Engineer: The target is a type III secretion protein from the Yersinia pseudotuberculosis complex: GGGSWVCRFYQGKHRGVEVELPHGRCVFGSDPLQSDIVLSDSEIAPVHLVLMVDEEGIRLTDSAEPLLQEGLPVPLGTLLRAGSCLEVGFLLWTFVAVGQPLPETLQVPTQRKEPTDRLPRSR

The starting design is a 69-residue minibinder: QEEEIERGGIIVRIRLVRREDGTYHLEARVRRGGRTKFVLFQVPEDKMSLSEVLKNGARRLFDLFLESQ

A model of the two together, with the target as the first chain:
């Protein structure tokens, strides 16, 4: 089917690239055999993000890391908001309806101060 | 620049795109039957001519989709 949505990448080796998304299951990833949108970048998993795309929008089907929408993780099956800041690990992107302007920049939430090293020894 | 090459029922349309940092990447559309894959990868060498970069990129995609099976 034809594209109803266009996306743009905002970070990494493919920053600035815009691509119309095919309808149906759409895979972003580094593995060219498993992916529909192939991103050749060491920071991108072989199957990094799996979407279901139709005229109503784009739904999250699976992801290699949590998908953050405006800095908040969303569950699988979520209908993603057009124009929102979408993060899956290193992948930073958004989408809009074909014919609408893509944002020039994204405002990425930067408030996460995560001392991920908070797990002391088992004591 | 853009090239279109057809081989073995596969059409590869490939072009070179300049990025904002002055480096280049390849955009390729690989069509087999009714489905198109969109492939993005960074140009590995900047000493090759643009035509050679396009043809080498296309060759890799044909090798991948025709002969890696």
């Amino acid at each position: 089917g034809g594209g109803s949505w266009v996306c743009r990448f905002y970070q990494g080796k493919h920053r600035g690239v815009e691509v119309e998304l095919p309808h149906g299951r759409c895979v972003f990833g580094s593995d060219p055999l498993q992916s529909d949108i192939v991103l050749s970048d060491s920071e991108i998993a072989p199957v990094h993000l799996v979407l279901m795309v139709d005229e109503e929008g784009i739904r999250l089907t699976d992801s290699a890391e949590p998908l953050l929408q405006e800095g908040l993780p969303v569950p699988l099956g979520t209908l993603l908001r057009a124009g929102s800041c979408l993060e899956v690990g290193f992948l930073l992107w958004t989408f809009v309806a074909v014919g609408q302007p893509l944002p020039e920049t994204l405002q990425v939430p930067t408030q996460r101060k995560e001392p991920t090293d908070r797990l002391p020894r088992s004591r | 620049q853009e090239e279109e090459i057809e081989r073995g029922g596969i059409i590869v349309r490939i072009r070179l795109v300049r990025r904002e940092d002055g480096t280049y990447h390849l955009e390729a559309r690989v069509r087999r039957g009714g489905r198109t894959k969109f492939v993005l990868f960074q140009v590995p060498e900047d000493k090759m001519s643009l035509s050679e970069v396009l043809k080498n990129g296309a060759r890799r995609l044909f090798d991948l989709f025709l002969e890696s099976q």

Where do they meet?

Analyst: Binder strand 4 pairs with the target backbone from Asp36 to Ser40, laying binder Phe38 against target Val19 and binder Leu40 against target His14, Val17 and Leu39. From the binder's helix, Leu64 and Phe65 cover target loop residues Pro32 and Leu33. All structures and outcomes here are computed, with nothing measured.

Engineer: Is the L40V variant predicted to improve on the starting design?

Analyst: Yes, it is a predicted improvement and becomes the running best. Valine still meets target His14 and Val17 and pairs with Val38, but gives up Leu39 and the Ser40 hydrogen bonds. Binder Arg35 also loses target Arg25, and binder Leu64 loses target Leu33. These losses don't explain a gain; valine's preference for strands might.

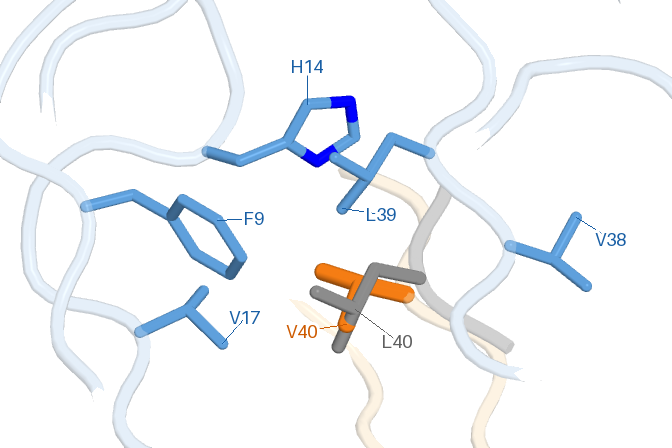
L40V is shown with the old side chain gray, the new one orange, and target residues including His14, Val17 and Leu39 blue. These views use one predicted model apiece and draw its polar contacts as dashes; some don't hold up in repeat predictions, and the text doesn't count them.

Engineer: Would the binder bind better or worse after R18K?

Analyst: Neither; predicted binding is similar, so Arg18 stays. Neither side chain holds a lasting target contact from this strand 2 position, and the charge is unchanged.

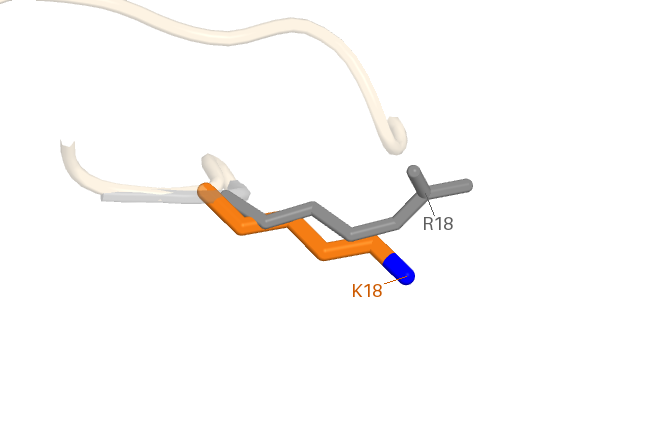
R18K is shown with no target residue near enough to draw.

Engineer: How would you describe the impact of R29A on binding?

Analyst: Negative, by the prediction. Binder Arg29, on strand 3, has no consistent target contact, yet the alanine variant cannot be placed reliably. The contacts leave this unexplained.

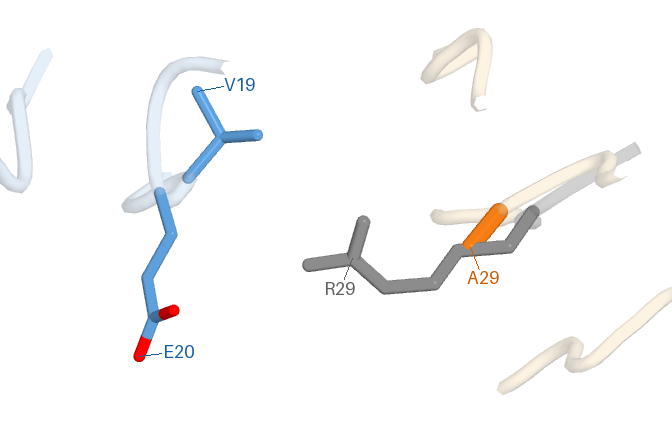
R29A is shown near target Val19 and Glu20.

Engineer: Does the R19H replacement tend to improve or spoil binding?

Analyst: It seems to do neither in the model, so the running best stands. Binder Arg19, on strand 2, hydrogen-bonds to the backbone of target Lys13 and Arg15. Histidine keeps the Arg15 bond and rests against that residue, perhaps offsetting the loss of Lys13.

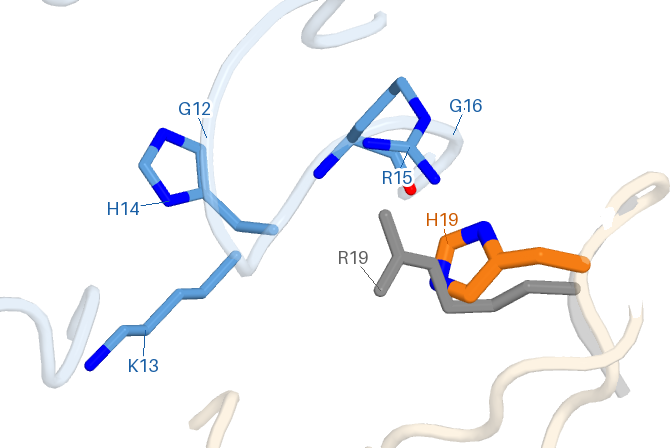
R19H is shown beside target Lys13, His14 and Arg15.

Engineer: Assess whether E27Y damages binding.

Analyst: It does; predicted binding suffers badly. Binder Glu27, on strand 3, only grazes target Val17, and with tyrosine no dependable arrangement emerges. The ring may be too bulky, or the lost charge may matter.

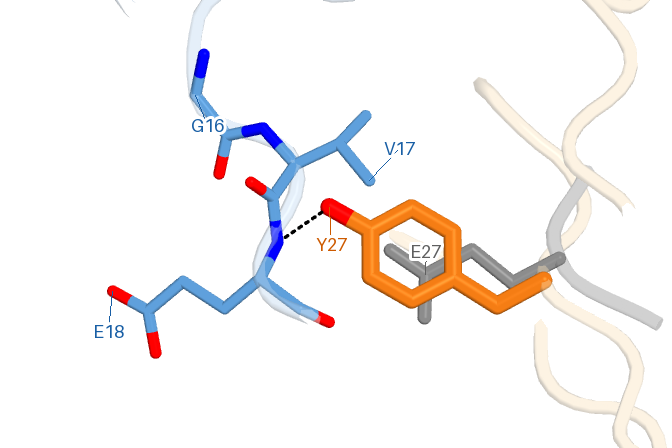
E27Y is shown with target Gly16, Val17 and Glu18.

Engineer: True or false: relative to the running best, F38Y would favor binding.

Analyst: False; it is predicted to disfavor binding. Binder Phe38 sits against target Val19 and Ile37 while its backbone pairs with Asp36 and Val38. The variant's placement is uncertain, possibly because tyrosine brings a polar hydroxyl to a hydrophobic patch.

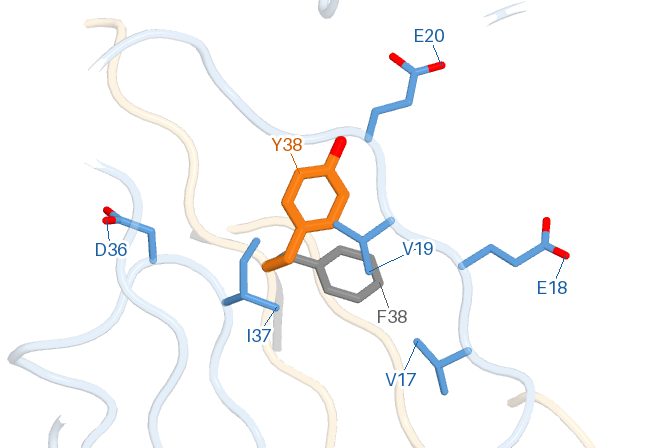
F38Y is shown with target Val17, Val19, Asp36 and Ile37.

Engineer: Is the F38R variant predicted to improve on the running best?

Analyst: No, it is a large predicted step backward. The ring covering target Val19 and Ile37 is gone, and the model finds no convincing fit. A flexible, charged side chain probably suits those nonpolar residues poorly.

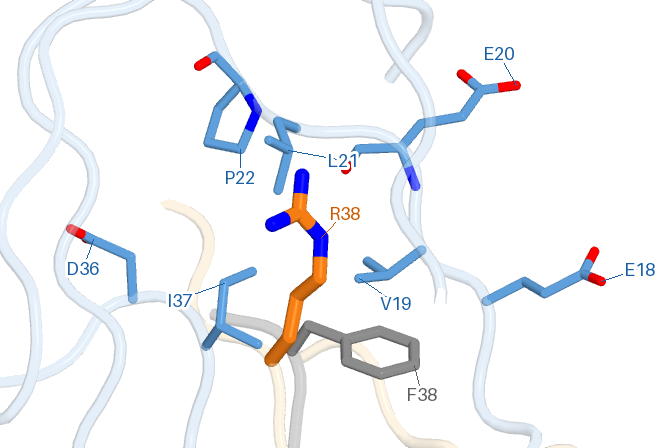
F38R is laid onto the earlier design's pose, near target Val19, Glu20, Asp36 and Ile37.

Engineer: Would the binder bind better or worse after K37R?

Analyst: Worse, according to the prediction. Binder Lys37, on strand 4, hydrogen-bonds to the backbone of target Pro32 and Ser35; with arginine the complex is uncertain. The charge is retained, so lysine's compact tip may fit this loop better than a broad guanidinium group.

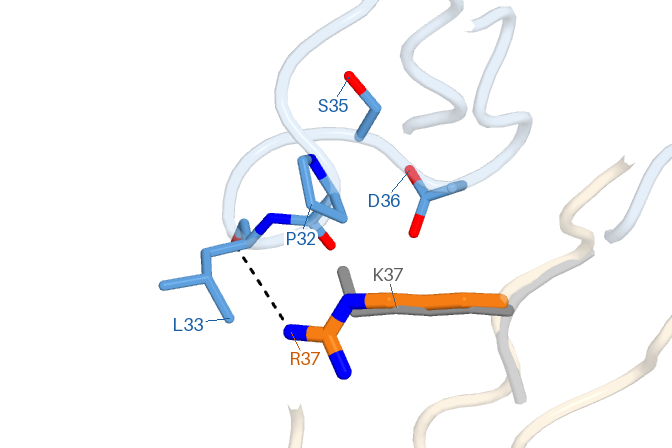
K37R is shown with target Pro32, Leu33, Ser35 and Asp36.

Engineer: What is the impact of R19L on binding?

Analyst: Most likely negative, as modelled. Arginine's bonds to the backbone of target Lys13 and Arg15 give way to a faint touch on Arg15. Histidine kept a bond and held level, which suggests this position needs a hydrogen-bond donor.

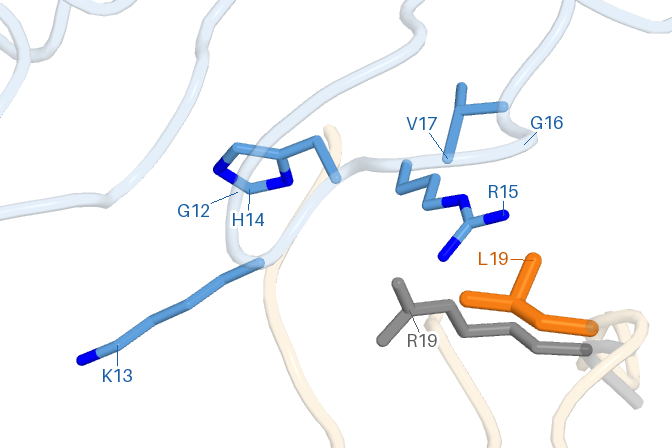
R19L is shown along target Gly12 through Val17.

Engineer: Does F65Y tend to improve or spoil binding?

Analyst: It tends to improve predicted binding, and joins L40V in the running best. On the binder's helix, tyrosine preserves the ring's packing against target Pro32 and Leu33 and adds a hydrogen bond to the Pro32 backbone, while binder Lys37 loses its own bond there. Here the hydroxyl finds a partner, which plausibly explains the gain.

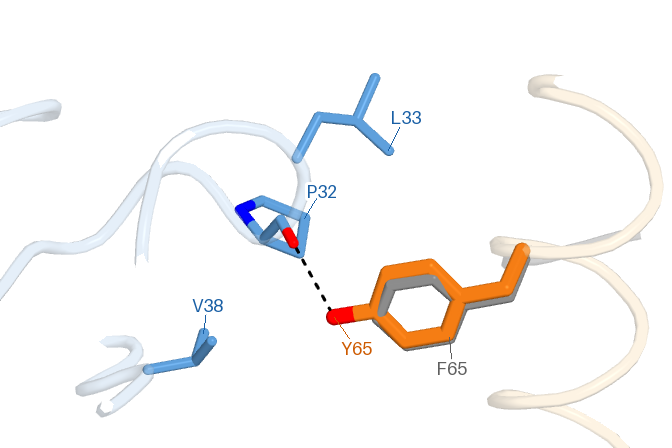
F65Y is shown with target Pro32, Leu33 and Val38.

Engineer: Assess whether V40L damages binding.

Analyst: It does; predicted binding suffers, so valine stays. In the running best, binder Val40 touches target Val17 and pairs with Val38. Restoring leucine adds packing against target His14 and Leu39 and hydrogen bonds to Ser40. Again the richer contacts belong to the poorer design, so strand preference may count for more.

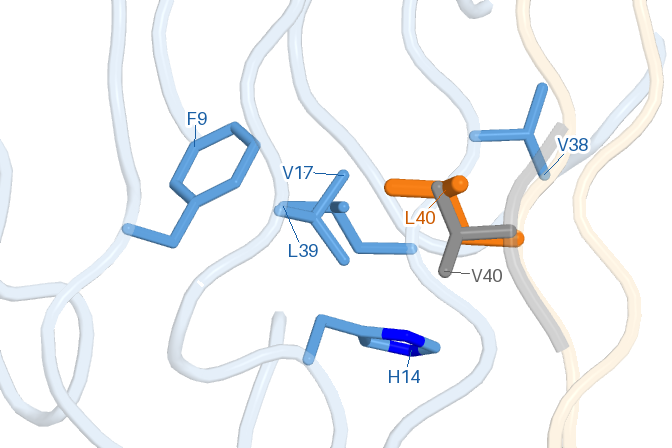
V40L is shown with target His14, Val17, Val38 and Leu39.

Engineer: True or false: R35L would favor binding.

Analyst: False; it is expected to disfavor binding. Binder Arg35, on strand 4, forms a salt bridge with target Asp36. Uncharged leucine cannot, and it finds no lasting contact in exchange, which likely accounts for the decline.

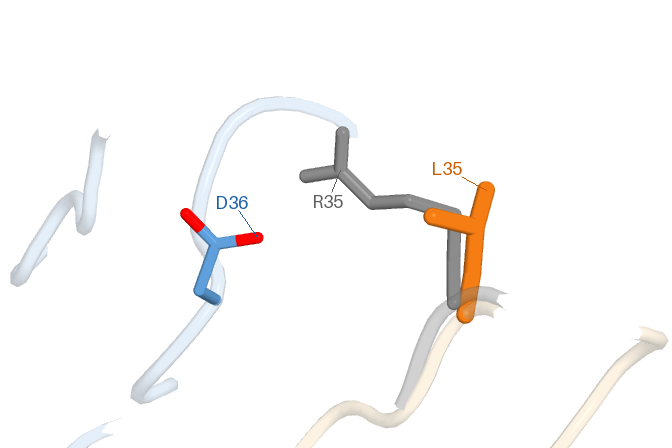
R35L is shown beside target Asp36.

Engineer: Is the F38E variant predicted to improve on the running best?

Analyst: No, the prediction is far worse. Binder Phe38 now covers target Val17, Val19 and Ile37, whereas the glutamate variant has no trustworthy placement. Burying a carboxylate there is probably costly, and nearby target acids may repel it.

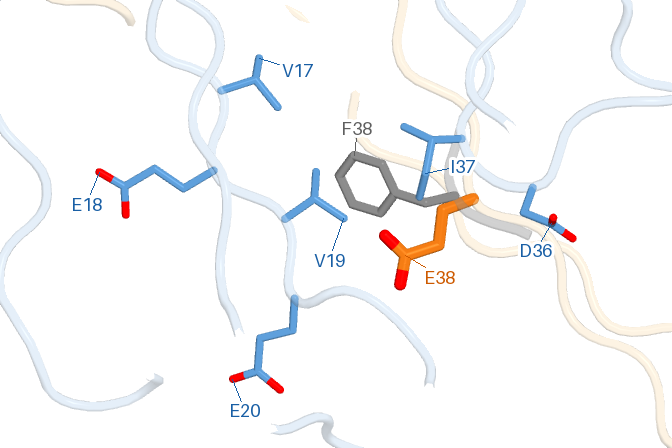
F38E is shown with target Val17, Val19, Glu20, Asp36 and Ile37.

Engineer: Would the binder bind better or worse after L64G?

Analyst: Much worse, as computed. Binder Leu64 leans on target Pro32, and with glycine the model cannot settle on a complex. Glycine removes that packing and tends to loosen helices; either effect could contribute.

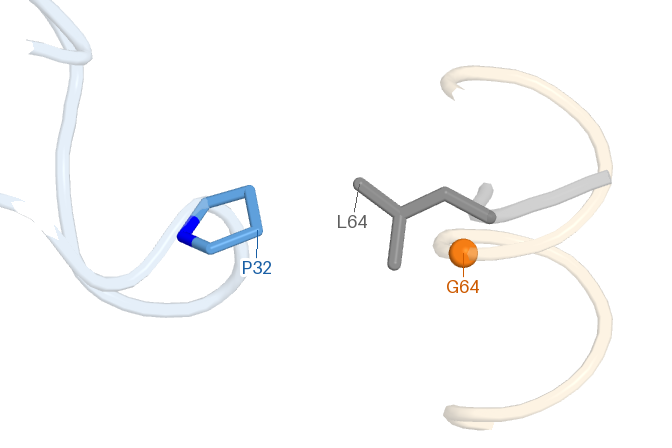
L64G is shown beside target Pro32.

Engineer: How would you describe the impact of F41E?

Analyst: Positive, by the prediction, and it is carried into the running best. Binder Phe41, on strand 4, has no persistent target contact, and glutamate merely brushes target Ser40. That hardly explains the gain, though a polar side chain may suit a position with no target surface to cover.

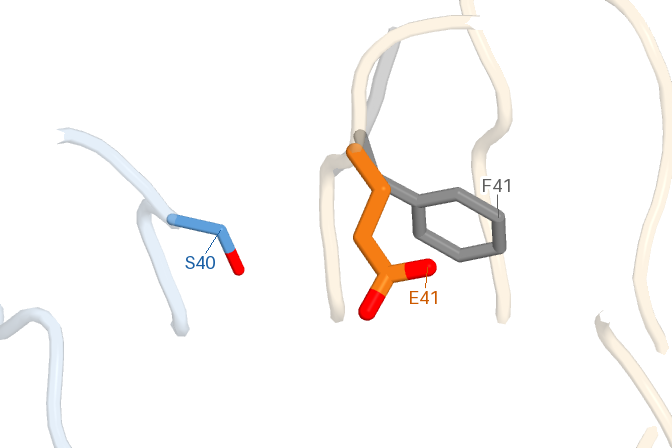
F41E is shown beside target Ser40.

Engineer: Does Q42Y tend to improve or spoil binding?

Analyst: It tends to spoil predicted binding. Gln42, in a binder loop, lies against target Lys13 and hydrogen-bonds to its backbone. Tyrosine retains only the packing, suggesting that glutamine's amide supplies a useful bond.

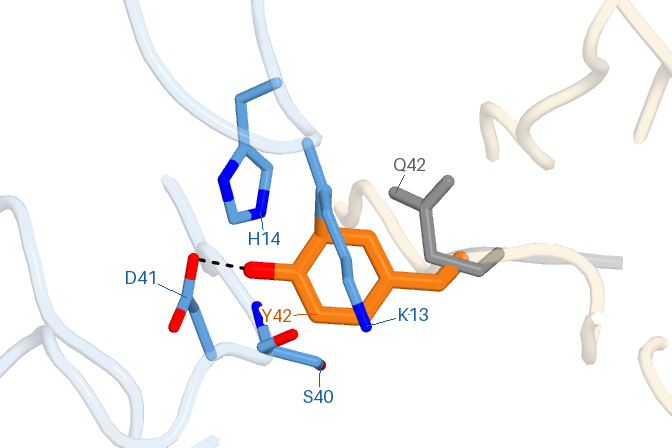
Q42Y is shown with target Lys13, His14, Ser40 and Asp41.

Engineer: Assess whether S68I damages binding.

Analyst: It does; modelled binding suffers greatly. Both side chains touch target Leu33 from the helix, but with isoleucine binder Tyr65 loses Leu33. Elsewhere, binder Asp21 gains a salt bridge to target Arg15, apparently without compensating. The bulkier residue may disturb how the helix meets the target loop.

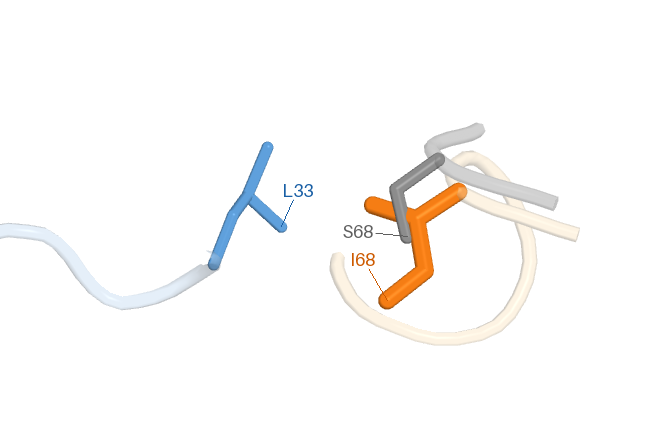
S68I is shown beside target Leu33.

Engineer: True or false: R35F would favor binding.

Analyst: False; predicted binding weakens. The salt bridge to target Asp36 disappears, and the ring makes no stable contact instead. Leucine behaved likewise, so the missing positive charge is the likely cause.

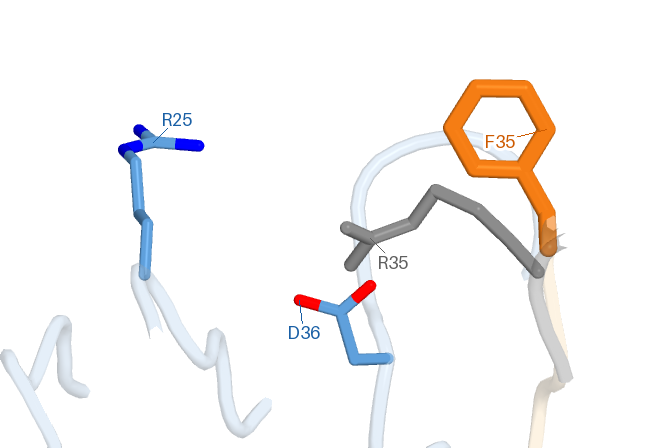
R35F is shown with target Arg25 and Asp36.

Engineer: Which design is best overall?

Analyst: The one carrying L40V, F41E and F65Y. It is predicted to bind far better than the start, with a confidently modelled interface: QEEEIERGGIIVRIRLVRREDGTYHLEARVRRGGRTKFVVEQVPEDKMSLSEVLKNGARRLFDLYLESQ

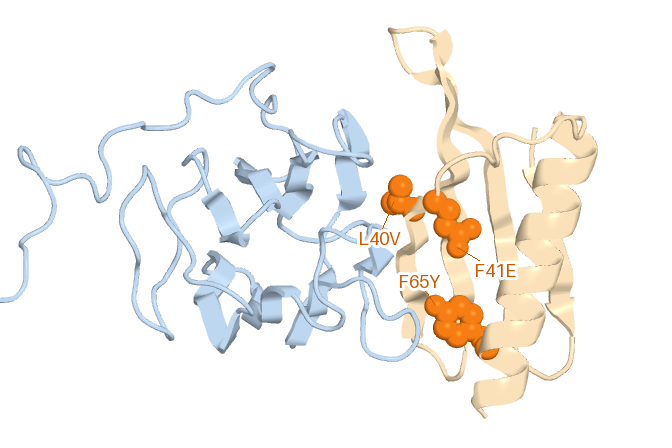
The final complex is shown with the target pale blue, the binder pale orange, and the L40V, F41E and F65Y side chains as orange spheres.

Engineer: What does this target want from a binder?

Analyst: The predictions favor a strand paired along target Asp36 to Ser40, with phenylalanine at binder position 38 covering target Val17, Val19 and Ile37. They prefer valine at 40, which in the final complex also reaches target Leu39 and Ser40, and glutamate over phenylalanine at 41. Against target Pro32 and Leu33, they favor a helix bearing hydrophobic Leu64, hydrogen-bonding Tyr65 and small Ser68.

Around that core, they favor binder Arg35 opposite target Asp36, and donors to the target backbone: lysine at 37, glutamine at 42, and arginine or histidine at 19. They disfavor a hydroxyl or charge at binder position 38, hydrophobic replacements at 19 and 35, glycine at 64, isoleucine at 68, and tyrosine at 27 or 42. Even arginine at 37 and alanine at 29 fare worse, so neither similar chemistry nor a lack of contacts assures a neutral prediction.